# A helical minibinder against thioredoxin

The surface this binder covers on thioredoxin from Paenibacillaceae is a nonpolar patch of valine, alanine and methionine. Charged side chains border one side, and on another a short loop leads into a helix.

Target sequence: MLQEWKKEENDFVALYFYTPLCGTCKVGERMLEVVQVALPEVKIYKVNINLHVEWAHEWKIESVPCLVVVKGGKVVEKRYAMQSVGHLYELLKEKLG

Starting binder, 68 residues: NKEEEIKERLKDLKDDIKFYKKYIKVYEKRIKEAGGKDKELIKRDKYLIKVMKELIEDNEEEIKELEN

Predicted structure:
């Protein structure tokens, strides 16, 4: 299971924004759990957007689910469609690199 | 173009199924090799196998819908 992000210092992190009542968010979370297995060097966390409205505002997150990739303190990718595990894997591997 | 979008979606769904099957096989082997040792690791591996099998079923259903 993905862990909730505790705002730890990370040079590279993927953040999955969700709400507890979002049905489609659960599917994306499961897909990212599989990606995490295949790419253990990437830290993937989830963020309950209802508990972090300031971050949603700052990063202009307009809906859930939303995957945000942060590298060197900057947002380098923001994605609302998870598409597939293959696409997520390739995206995270490319951005890590 | 709708037909190209459907073909791309079908490819994505099928590629993910291959991905899931690969990792299911990896985790099934790890469970066998553990021989009952490290029960927490085995529990996590079994959970991930379950998740991947559920995702395969979801993809197979969507493939059937798109091909019909």

The binder's first helix reaches target Q83 through H87, its second passes target R30, M31 and E33, and both cover target V34 and V37. All structures here are modelled, and every effect on binding is a prediction, not a measurement. Each mutant is made from the template, the best design so far, and its edits are discarded unless it improves on that design.

## The periphery of the second helix

The first mutant combines D58T and E62F, replacing two acidic residues that have no steady contact with the target. The computed reading is a probable loss in affinity. Neither new side chain engages the target, so the contacts do not explain the result.

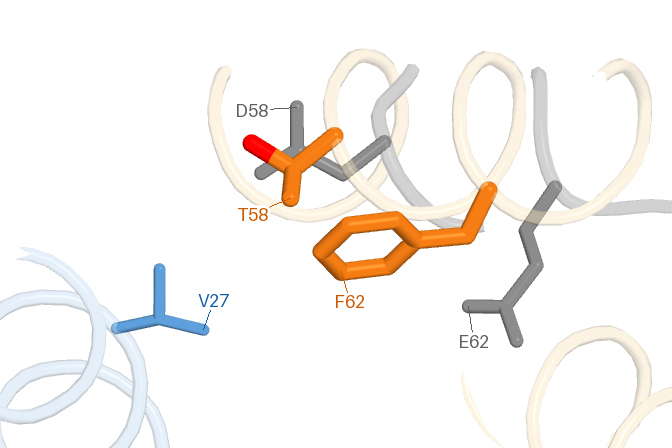
D58T and E62F near target V27, with old side chains in gray, new ones in orange and target residues in blue. Here and below, any dashes link polar atoms that lie close in one sampled model; only those that persist from model to model count as bonds in the text.

## The target's loop and the adjoining patch

R9Y and D12E change two hydrogen-bonding residues: binder R9 bonds to the backbone of target Q83, and binder D12 to target H87. Their predicted effect is to reduce binding sharply. Y9 and E12 only graze this region, and binder Y47 no longer rests against target E33. Losing both hydrogen bonds is a likely cause.

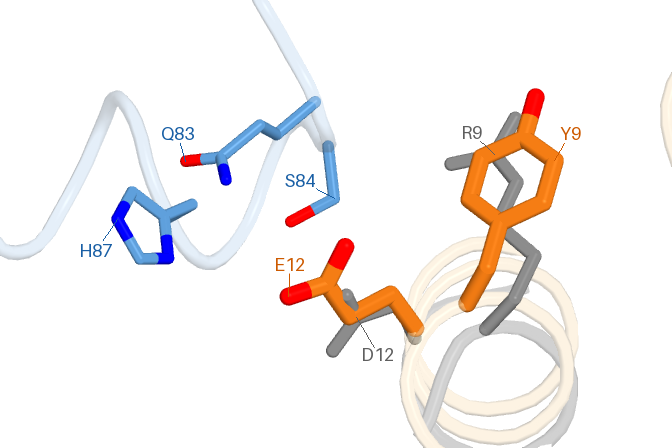
R9Y and D12E with target Q83, S84 and H87.

D12N alters the partner of target H87, while D16G removes a side chain that lies against target S84 and V85 and hydrogen-bonds to the backbone of V85 and G86. Modelled affinity appears far lower than the template's. The binder cannot be placed reliably. A carboxylate suits the exposed backbone amides at the start of a helix, and glycine presumably forfeits that anchor.

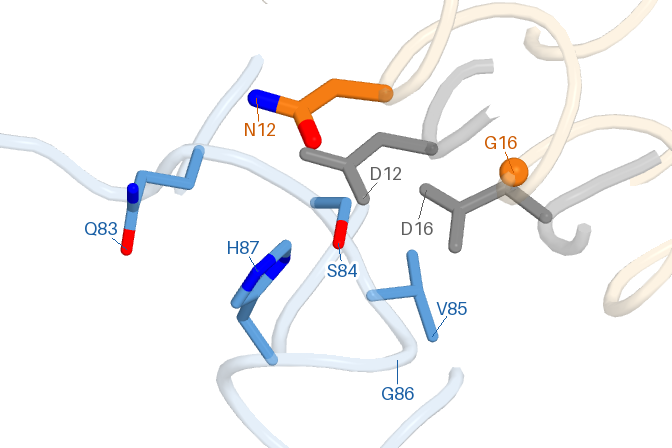
D12N and D16G with target Q83 through H87.

D16E lengthens that same aspartate, and F19L replaces a ring touching target V34, A38 and V85. Mutant against template, the prediction is much worse. No dependable pose emerges. The extra methylene may push the carboxylate past its backbone partners, although this pair cannot separate the two edits.

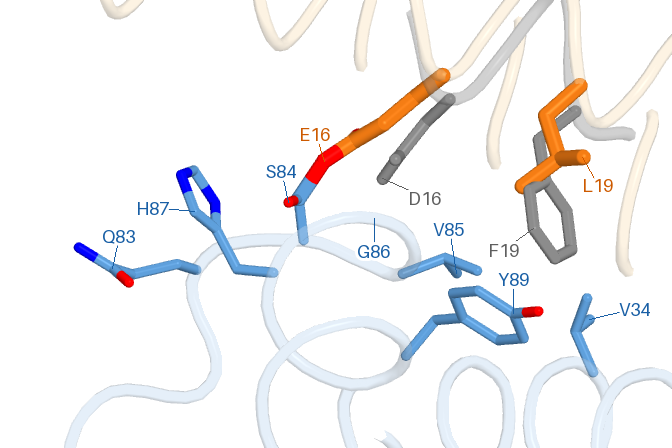
D16E and F19L with target V34, Q83 through H87, and Y89.

D12E extends the residue bonded to target H87, and M52F enlarges one resting on target V34. Judged against the template, the predicted hold is far looser. E12 bonds to target Q83 instead, while F52 still meets V34. The exchanged hydrogen bond or the stiffer, bulkier ring could be responsible.

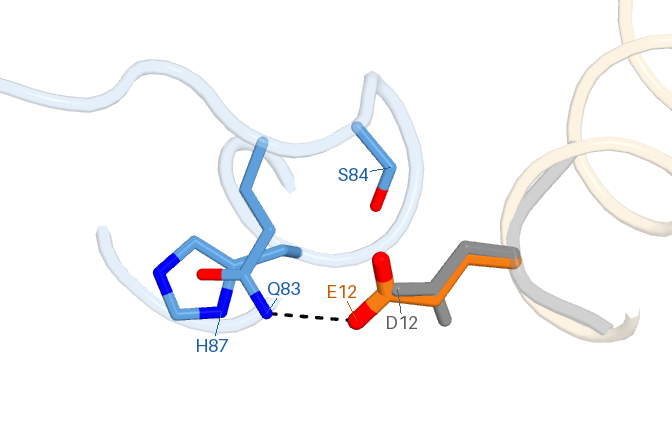
D12E with target Q83, S84 and H87.

## Where both helices meet the target

V51N and L55I edit second-helix residues that lean on target R30, with L55 also reaching target M31. The model points to a large loss in affinity, and it leaves the binder's position uncertain. Asparagine may be too polar for the arginine's aliphatic stem, and isoleucine's branching may fit poorly.

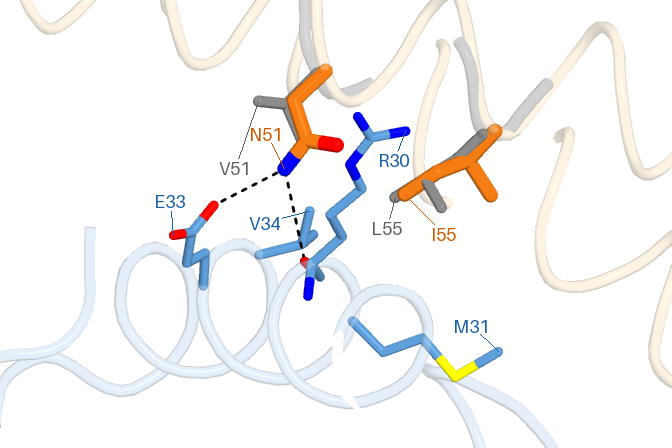
V51N and L55I with target R30, M31, E33 and V34.

D16E, at the backbone of target V85 and G86, now accompanies V51I, beside target R30. What the pair does to predicted binding is cut it severely. There is no trustworthy pose to inspect. Each edit adds just one carbon, which suggests tight geometry at one site or both.

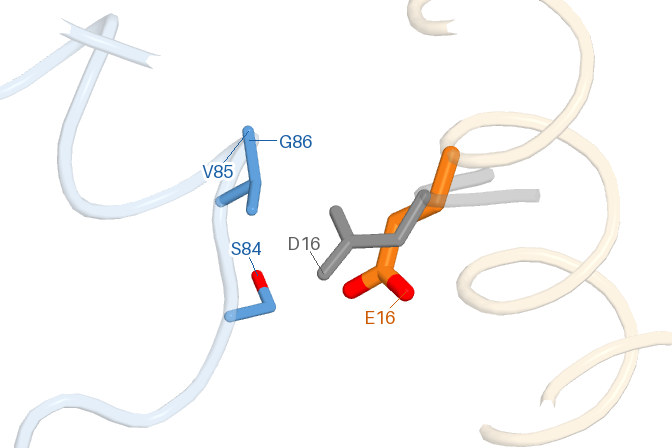
D16E with target S84, V85 and G86.

D16N neutralizes the backbone-binding aspartate, and M52F replaces the methionine on target V34. The computed affinity seems to fall far below the template's. The complex has no well-defined arrangement. Asparagine keeps aspartate's size but trades an acceptor oxygen for a donor group, probably a poor match for backbone amides.

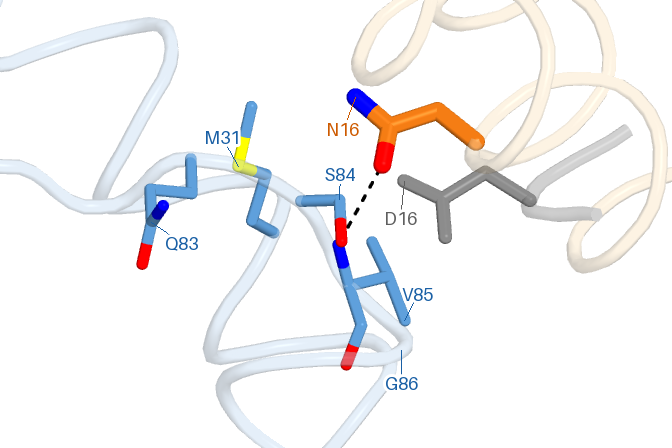
D16N with target M31 and Q83 through G86.

R9Y changes the partner of target Q83, and F19K puts lysine where a ring touches target V34, A38 and V85. Set beside the template, this mutant is predicted to be much worse. Its placement is unresolved. Burying a charge among nonpolar side chains is plausibly costly, as is giving up the arginine's hydrogen bond.

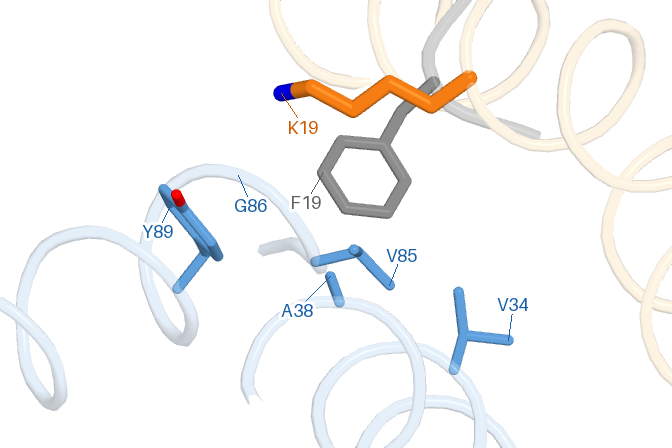
F19K with target V34, A38, V85, G86 and Y89.

## Around target V37

Y23F removes the hydroxyl from a ring lying on target V37 and A38, and D58T changes a residue without steady target contact. Judged against the template, the modelled hold is firmer. F23 keeps both contacts, and T58 makes none. A plain phenyl ring may suit this nonpolar spot better, though neither edit is tested alone. Both pass into the new template.

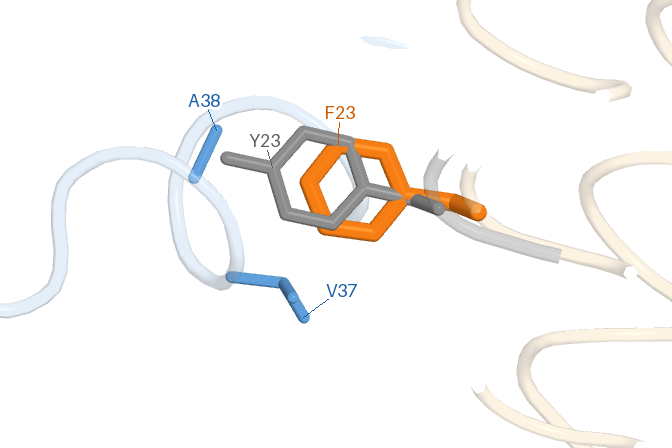
Y23F with target V37 and A38.

Y47F takes the hydroxyl from a tyrosine that touches target M1 and E33 and hydrogen-bonds to E33, while L48A trims a leucine on target V37. The forecast is a steep loss in affinity. No convincing pose is found. Phenylalanine cannot supply that bond and alanine covers less surface, so both edits may contribute.

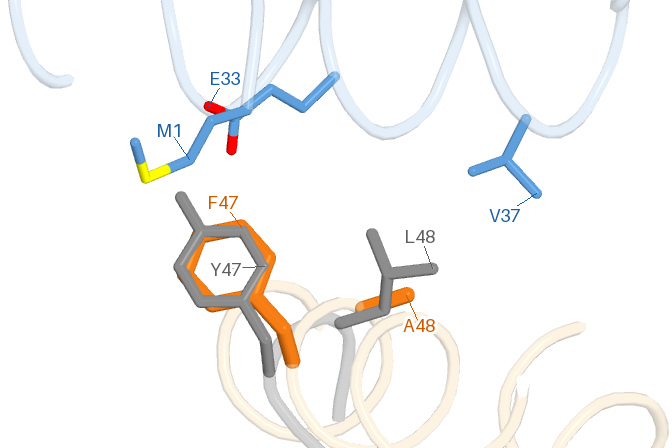
Y47F and L48A with target M1, E33 and V37.

## The polar borders

D16E, again facing the backbone of target V85 and G86, comes with L55S, at the leucine against target R30 and M31. The expected effect is to reduce binding greatly. The model cannot settle on a placement. A displaced carboxylate and lost nonpolar contact are both reasonable explanations.

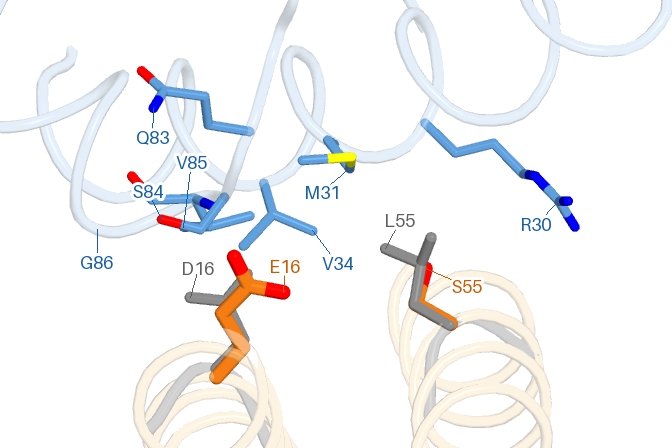
D16E and L55S, laid onto the template's pose, with target R30, M31, V34 and Q83 through G86.

D12N changes an aspartate that, in this template, touches target S84 as well as bonding to H87, and Y47W enlarges the ring at target M1 and E33. Predicted affinity looks much lower than the template's. N12 and W47 keep their packing but lose the hydrogen bonds to target H87 and E33. Binder F19, Y20 and F23 also lose contact with target A38, V34 and V37, respectively, suggesting that the disturbance spreads across the patch.

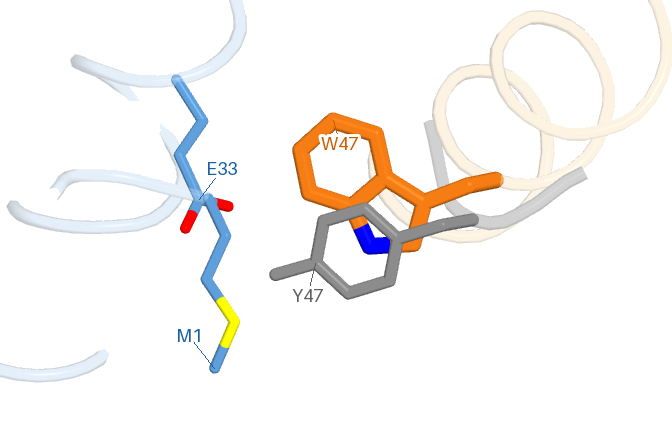
Y47W with target M1 and E33.

D16L makes the backbone-binding position nonpolar, and E54Q neutralizes the salt-bridge partner of target R30. Mutant against template, the computed verdict is far worse. The binder adopts a different pose, with L16 against target R30 and Q54 making no steady contact. One or both carboxylates probably help to set the original orientation.

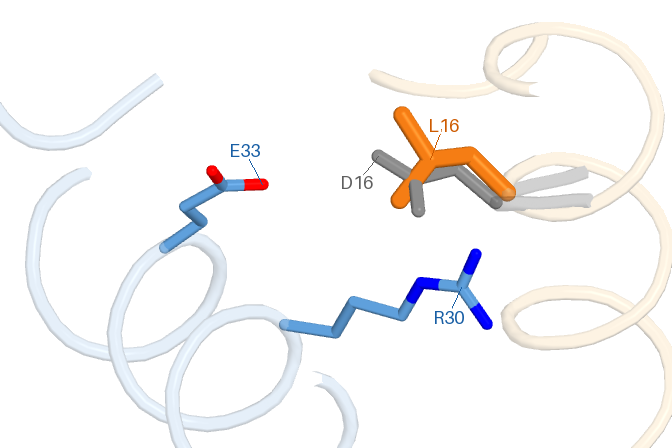
D16L with target R30 and E33, the template laid onto the new pose.

D12L and D16Q replace both aspartates that face target S84 through H87. Compared with the template's, the predicted grip is much looser. The binding geometry is left in doubt. Leucine's side chain cannot hydrogen-bond, and glutamine is longer than aspartate and uncharged, so both attachments are likely compromised.

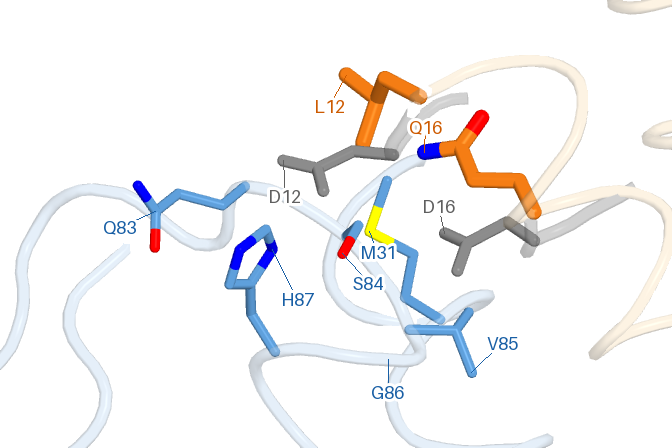
D12L and D16Q with target M31 and Q83 through H87.

## The nonpolar patch and its flanks

F19L shrinks the residue touching target V34, A38 and V85, and D45E lengthens one with no steady target contact. The computed reading is a probable gain in affinity. L19 only brushes target V34 and V85, and E45 stays out of steady contact. Binder F23 gains target V34, while binder Y27 loses target V37. The smaller leucine may let F23 settle onto the patch, but a contribution from D45E cannot be excluded. Both edits join the template.

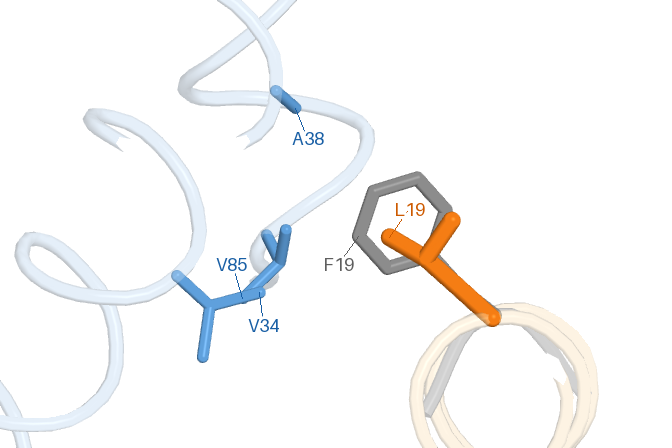
F19L with target V34, A38 and V85.

D12N, at target S84 and H87, is paired with V51R, at the valine against target R30. Their modelled effect is to weaken binding drastically. No reliable complex results. An arginine beside target R30 probably brings repulsion, and N12 may fail to hold target H87.

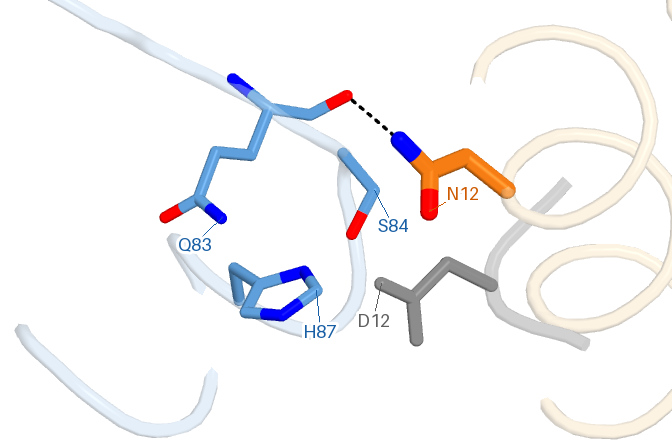
D12N with target Q83, S84 and H87.

The same D12N edit accompanies Y47L, which replaces the tyrosine at target M1 and E33. Affinity, as computed, seems far lower than the template's. N12 touches target S84 without bonding to H87, and L47 has no steady contact. Binder L19 and Y27 gain packing against target V85 and V37, respectively, while binder F23 loses V37. This rearrangement apparently cannot make up for the missing hydrogen bonds.

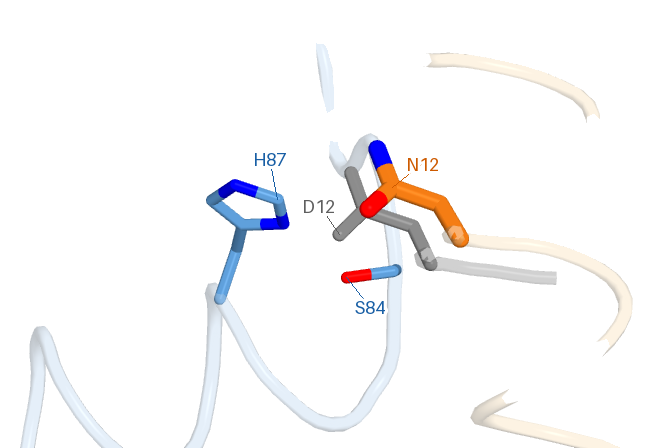
D12N with target S84 and H87.

## The interface as a whole

The best design carries F19L, Y23F, D45E and D58T. It is predicted to bind better than the starting binder, and its interface is modelled with confidence.

Final sequence: NKEEEIKERLKDLKDDIKLYKKFIKVYEKRIKEAGGKDKELIKREKYLIKVMKELIETNEEEIKELEN

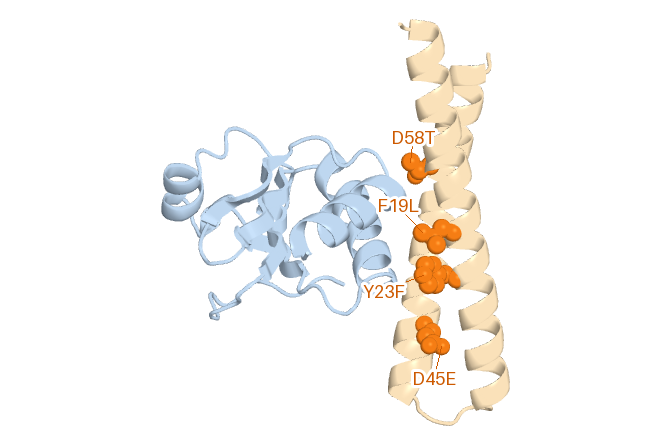
The final complex, with the target in pale blue, the binder in pale orange and side chains that differ from the start as orange spheres.

The predictions favor a nonpolar center held between precisely placed polar groups. On the binder, Y20, F23, L48 and M52 cover the patch formed by target V34, V37, A38 and V85. Phenylalanine at 23 and leucine at 19 are favored, though each arrives with a companion edit away from the contact surface. Binder V51 and L55 offer aliphatic surfaces to target R30, and binder E54 pairs with its charge.

At the borders, the predictions favor aspartate at binder position 16 for the backbone of target V85 and G86, aspartate at 12 for target H87, arginine at 9 for the backbone of target Q83, and tyrosine at 47 for target E33. Every mutant that alters one of these is predicted to bind far worse, although all carry two edits, so individual costs remain inferences. The models argue against lengthening or neutralizing these aspartates, removing the hydroxyl of binder Y47, trimming binder L48, or placing polar or charged side chains at binder positions 19, 51 and 55.